# Designing a minibinder for dTDP-glucose 4,6-dehydratase

A lysine stands out at this site on bacterial dTDP-glucose 4,6-dehydratase, offering a positive charge on a surface of hydrophobic patches and exposed backbone. Every structure and binding outcome here is computed, with nothing measured.

Target sequence: MEEVFNAHNFTAVFNLAARAGVRASLEYPDLYRRTNVFGEENILKCQVKYGVRKHVVASSSSVYAGCAMPFREDAALGRMQSPYAETKRAAELLAQEYHRNHGLDVTVLRYFTVFGPAGRPDMAPYRFVHWVATGQPITLFGDGSQSRDFTYVDDIARGTILAAKPLGYEVINLGGGNRPLTIRSMITLLEGFLGRKAVIDQQPANPLDMTDTQADIGKAGRLLGWRPLVSPENGFRKTIDWYVANRDWLKGIGS

Starting binder: MELSYEQLKDLVEKYKVENSLIILKVYKMFEEINKKDKKYKYIVVPIPTGDMEMPLLGKKKRKN

Modelled complex:
């Protein structure tokens, strides 16, 4: 880490990566803390040492568990519902500490459910597209009445780049700004685009999952001039078009 | 070491990195920004812990 900072004059650091997976975080909580919390701290220490002022860290809508919707950045946060969510919140608090005590310019970006082309095979939006397209059973936890604020990847990337500007200390939602989709409605949308009926393998609801998510994106509008440009419907169309064009390659990566 | 886009893609998929879609899109946008304005040197950290040996952007540091 330090060798890279010593060799370059960075203007901003974007810490966007983490270990994902609510369930896996129950099995390996120390690994999640090591990656998501201590990894963030190591970056912040290097930034102070080498004089890199701007820090952007990715957080998650999962920190809003128990809050009233639409989720506002000034909401009083409750208890985190998983070790994964705990590590995201801890990273936010570490970044805030470095702003207060070391003068870093810190922007915390709370991402709402991101989707789009070139998705990871282990991400729910990609998995659902793949499962409907191939006729494999969709593992559906609960009855599918839960909803998500689906946000197209190009809009999130654009908002992330806009956060490079000097802001002092800010927490900003990057969400779809639309009425949330239920998982059932998303599946119906995919069936329509793919011309194929989904096969549902319903499982008991996961008590660690949030029921519904919806972002208030007013702050992103005011501070970044940002709003999403791609509706969930158009975004899923683009995702499916990419999937169909790349099916043979995708078979080789474990889907 | 600086990574190509395809090398970064393979890496984030191999390690199942959170936000890999965003990381890949931001990487492409940084490439375009860096071509136009040499002042900007943005870094995307692909995996914070245990990734000190992994390249952060491009090929030069790890492949030289």

That lysine, target K88, forms a salt bridge with binder E18. The binder's second helix lies against target V153, A157 and I161, while its first strand pairs with target T11, A12 and F14. Each candidate carries mutations to the template, the best binder so far.

## F30V, K39M, K41G and M52F

What do F30V, K39M, K41G and M52F do together? Predicted affinity rises, and this candidate becomes the template. Binder V30 and G41 give up packing, but the pose shifts, and binder M39 and Y42 gain backbone hydrogen bonds to target T11 and F14, respectively. These may outweigh the losses, though no single mutation can be credited.

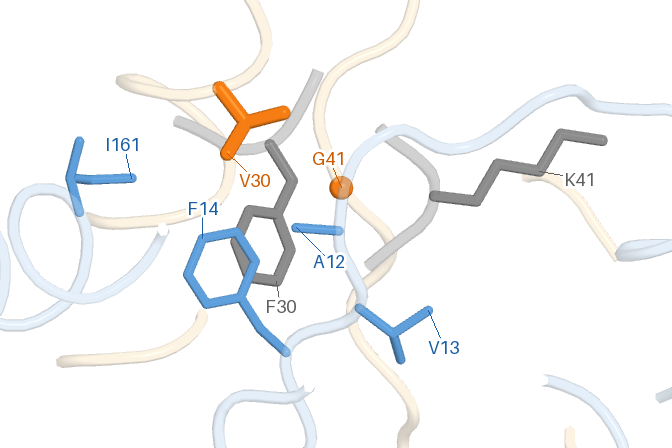
K41G and F30V, with old side chains gray, new ones orange, and target A12, V13, F14 and I161 blue. Throughout, dashed lines are the polar contacts of just the one model drawn; the description keeps to bonds found in a majority of the models.

## E18D, G41Y and P48K

How does the template take E18D, G41Y and P48K? The candidate ranks worse. The shorter binder D18 keeps the salt bridge but stops packing against target Y84, and K48 loses the proline's contact with target R19. New packing between binder Y41 and target F14 apparently does not compensate.

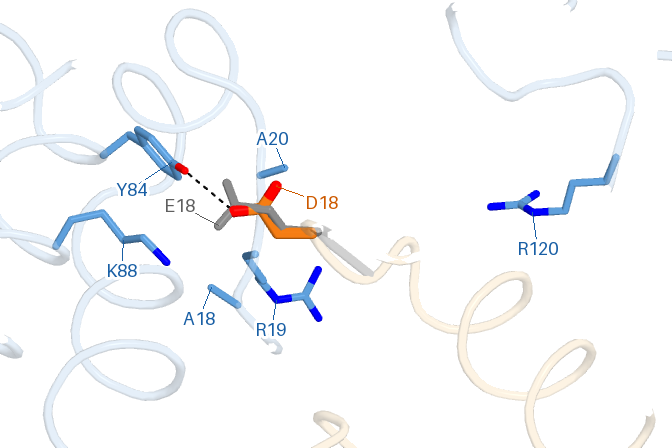
E18D beside target A18, Y84 and K88.

## L21K, F52K and P55A

What follows from L21K, F52K and P55A? Predicted affinity holds about level, so the template stays. Binder K21 adds hydrogen bonds to the backbone of target G116, P117 and A118, without evident net benefit. Binder positions 52 and 55 have little contact to lose.

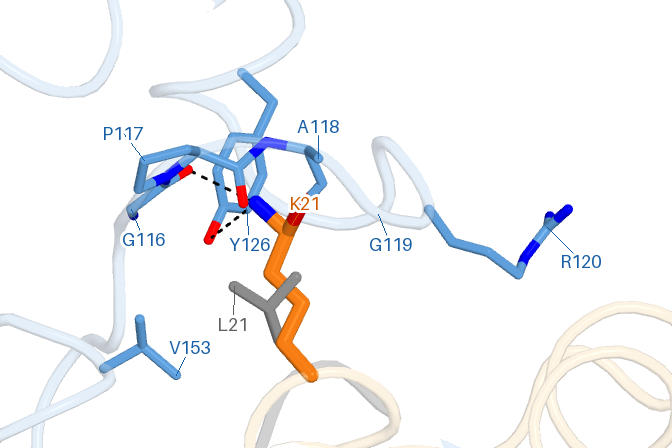
L21K beside target G116, P117 and A118.

## E18Q, N19M and Y40H

Do E18Q, N19M and Y40H help or hurt? They are predicted to weaken binding greatly, and the binder cannot be placed reliably. Glutamine removes the charge facing target K88, while methionine cannot reproduce the asparagine's hydrogen bond to the backbone of target L16. Either loss could matter, as could the change at binder position 40.

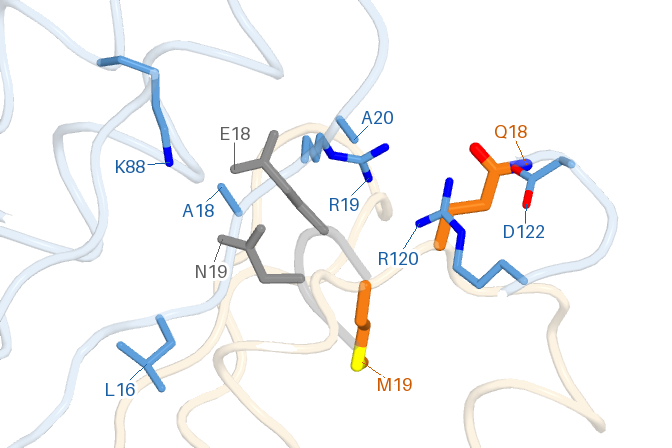
E18Q and N19M overlaid on the template's pose, near target L16, A18 and K88.

## I22V, G41K and D51W

Where do I22V, G41K and D51W lead? The modelled interface improves, and all three are carried forward. In a shifted pose, binder V22 still fits against target Y111, V114 and I156. The restored binder K41 hydrogen-bonds to target H8 and T11, and W51 reaches target R19 and T35. The gain plausibly comes from these added contacts.

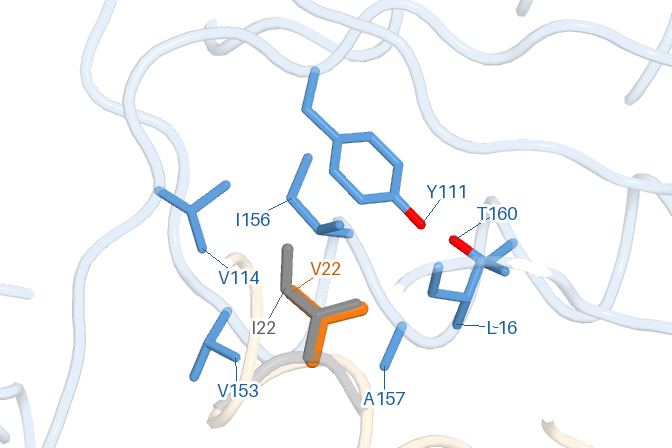
I22V among target Y111, V114 and I156.

## E18W, I43F, P46M and K59Y

What happens with E18W, I43F, P46M and K59Y? Predicted affinity falls sharply, with no dependable pose. Tryptophan cannot form the salt bridge to target K88, and phenylalanine may crowd target F10 and V13, although the effects cannot be separated.

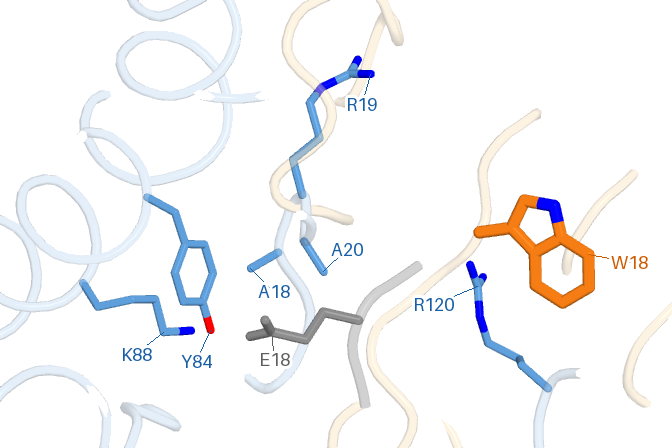
E18W overlaid on the template's pose, near target Y84 and K88.

## M29W, P46W and M54Y

How do M29W, P46W and M54Y fare? This candidate is expected to be a much weaker binder. Its W46 gains packing against target M1, T35, G39 and I43, but the pose moves, and binder V30 and I33 lose their hold on target F14 and I161. The added bulk may disturb the helix's fit.

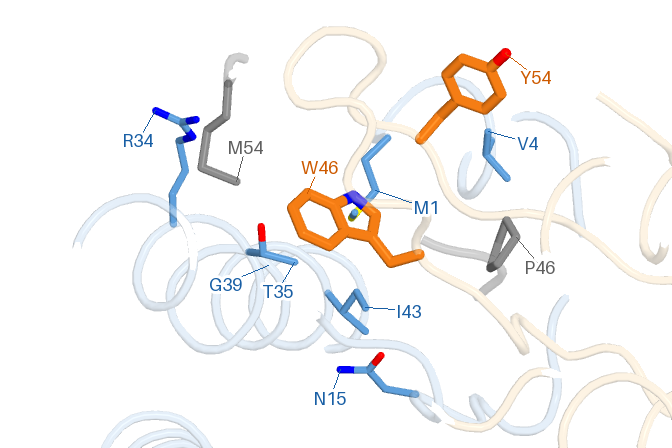
P46W and M54Y near target M1, V4, T35 and I43.

## P48D

What does P48D do alone? The modelled interface deteriorates. The binder's proline rests against target A17 and T35, whereas aspartate only grazes T35. Since lysine also loses contact here, a compact, uncharged ring may suit this spot better than either charge.

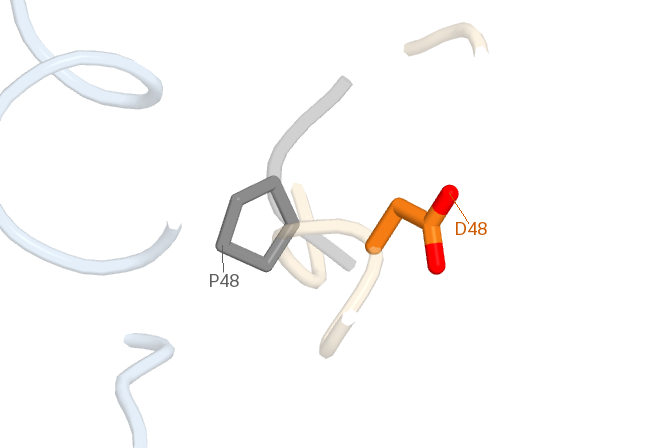
P48D, with no target residue near enough to draw.

## K16V, N19D, L21V and V22A

What is the effect of K16V, N19D, L21V and V22A? The candidate ranks far worse, and its placement is uncertain. Aspartate lacks the amide that binder N19 can use to donate a hydrogen bond to target L16. Alanine may also underfill the space between target Y111, V114 and I156.

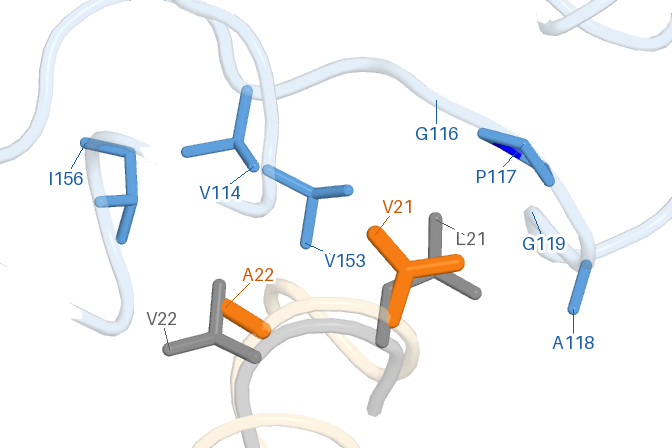
L21V and V22A near target V114, A118 and I156.

## I33L

Does I33L make a difference? It is predicted to weaken binding. The binder's isoleucine sits against target I161, which leucine scarcely reaches. The two side chains are equal in size, so the position of the branch probably matters.

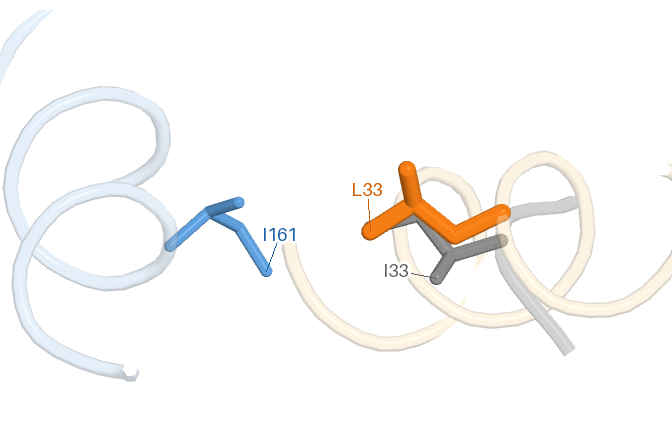
I33L beside target I161.

## V26S, Y40W and I43L

What comes of V26S, Y40W and I43L? Predicted affinity falls steeply, and no reliable pose emerges. Serine puts a small polar group where binder V26 meets target L16, A157 and T160. That is a plausible cost, but the two strand mutations may contribute.

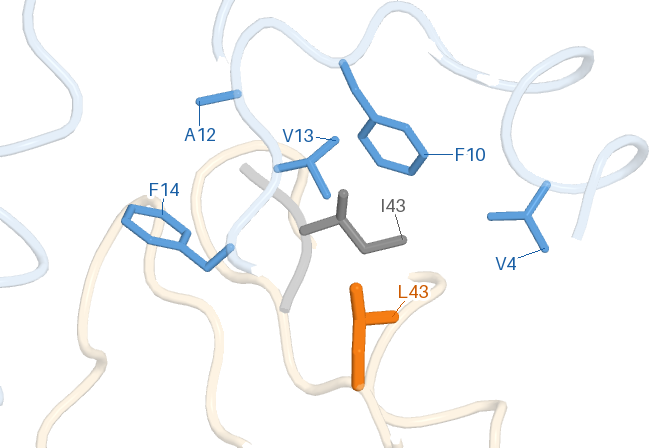
I43L overlaid on the template's pose, near target F10, V13 and F14.

## M29Y, M39T and K41F

How does the binder respond to M29Y, M39T and K41F? The modelled interface deteriorates markedly. Binder Y29 keeps the methionine's partners and T39 meets target T11, but F41 loses the lysine's hydrogen bonds to target H8 and T11 as the pose shifts. Disrupted strand pairing may explain the drop.

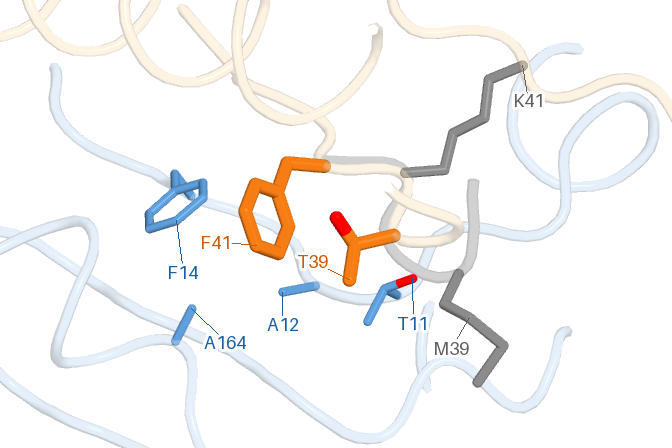
K41F and M39T near target T11, A12, F14 and A164.

## K16S

What does K16S change? The candidate ranks about the same and is not kept. A backbone hydrogen bond to target R120 gives way to a glancing contact, suggesting that this bond contributes little.

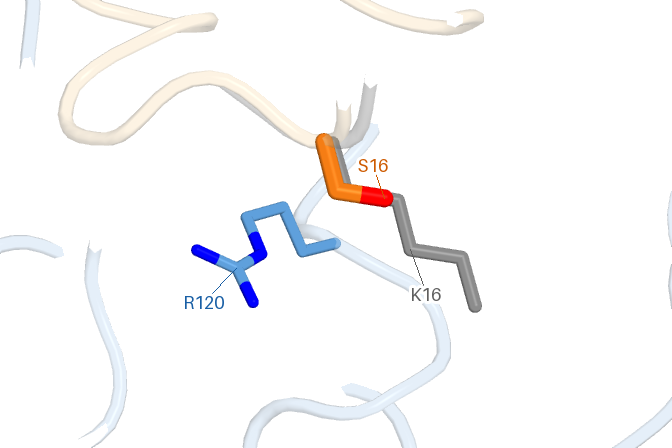
K16S beside target R120.

## M29H, M39L, M54Y and K59L

How do M29H, M39L, M54Y and K59L compare with the template? Together they are predicted to weaken binding substantially. The more polar binder H29 loses target A157, and binder I33 and K41 lose contacts with target I161 and H8, respectively. The other new side chains make little contact that might offset this.

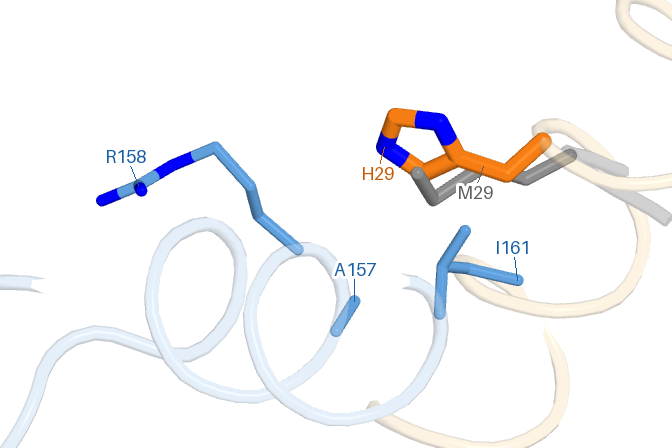
M29H near target A157, R158 and I161.

## G58L

What does G58L do? Predicted affinity rises sharply, making this the new template. Glycine has no stable contact, whereas binder L58 nestles against target F10 and V13. The pose shifts, and the binder's second strand now pairs with target N9, T11 and A12. Leucine probably anchors that arrangement by covering the hydrophobic patch.

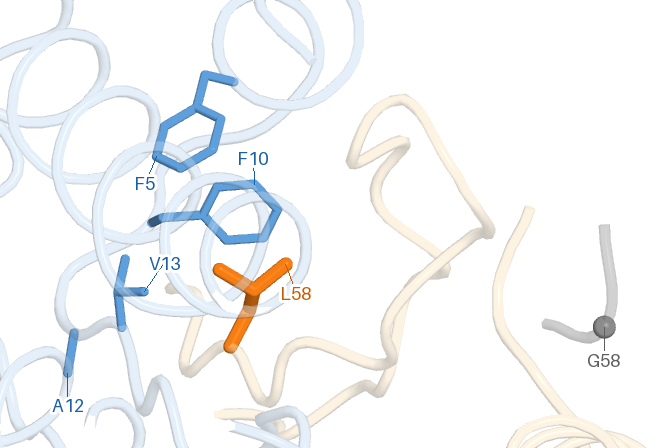
G58L near target F5, F10, A12 and V13.

## W51D, M54I and K61E

What results from W51D, M54I and K61E? The candidate is expected to be a stronger binder and becomes the template. Binder D51 trades packing against target L31 for a salt bridge with target R19. Binder I54 meets target G39 instead of A17, A18 and T35, while binder E61 adds a hydrogen bond to target N9. Better polar pairing may be responsible, though no mutation is tested alone.

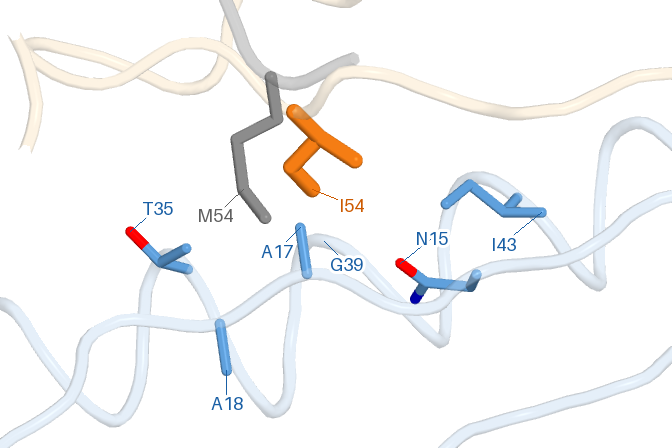
M54I near target A17, T35 and G39.

## D51L, I54Y and K59L

Where do D51L, I54Y and K59L leave the design? Predicted affinity is essentially unchanged, and the template stands. Binder L51 exchanges the salt bridge for contact with target L31, and Y54 covers target A17, A18 and T35. Binder L59 preserves the backbone pairing. Gains and losses may cancel.

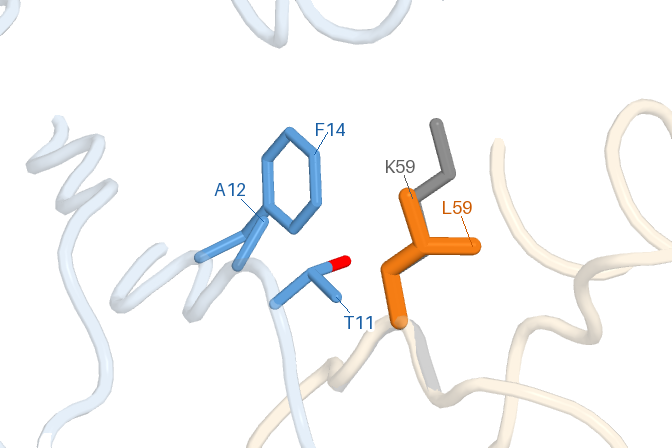
K59L beside target T11, A12 and F14.

## L21K

What does L21K do by itself? It ranks about level with the template and is not adopted. Leucine contacts target F115 and A118, while lysine lies along target G116, P117 and A118. This loop seems to accept either side chain.

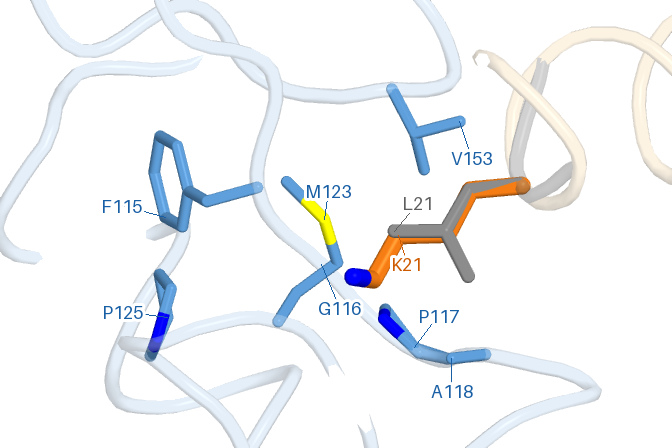
L21K near target F115, G116, P117 and A118.

## The resulting design

The best design comes from the W51D, M54I and K61E candidate and ranks far better than the start, with a confidently predicted interface.

Final binder: MELSYEQLKDLVEKYKVENSLVILKVYKMVEEINKKDKMYKYIVVPIPTGDFEIPLLLKKERKN

Its net mutations are I22V, F30V, K39M, M52F, M54I, G58L and K61E. Binder K41 and D51 have returned to their starting identities.

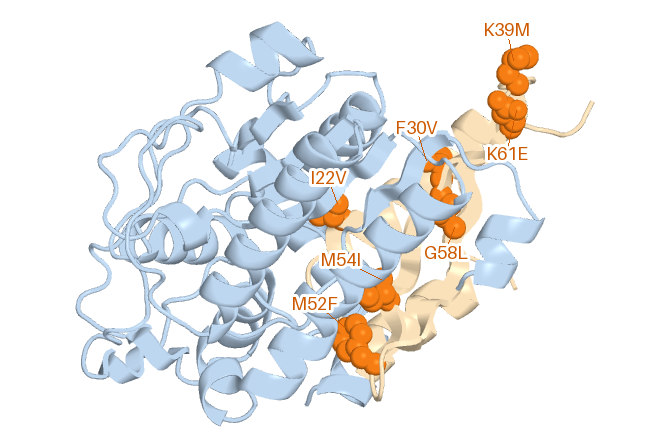
The final complex, with the target pale blue, the binder pale orange, and side chains that differ from the start as orange spheres.

## What this target wants

The predictions favor a binder strand that pairs with the target's backbone between N9 and F14, here through binder positions 57, 59 and 61. Leucine at binder position 58, covering target F10 and V13, has the clearest support from a single mutation.

Along the binder's helix, they favor aliphatic side chains at 22 and 26, methionine at 29 and isoleucine at 33. The favored polar contacts join binder E18 to target K88 and Y84, binder N19 to the backbone of target L16, and binder K25 to target D154, though none is tested in isolation. Binder D51 suits target R19, but position 51 appears to allow alternatives, as do 16 and 21.

The predictions disfavor a charge in place of binder P48 and leucine at 33. With less certainty, because these mutations come in groups, they also argue against removing the charge at 18, replacing the amide at 19, using very small residues at 22 or 26, and adding aromatic rings at 29 or 41.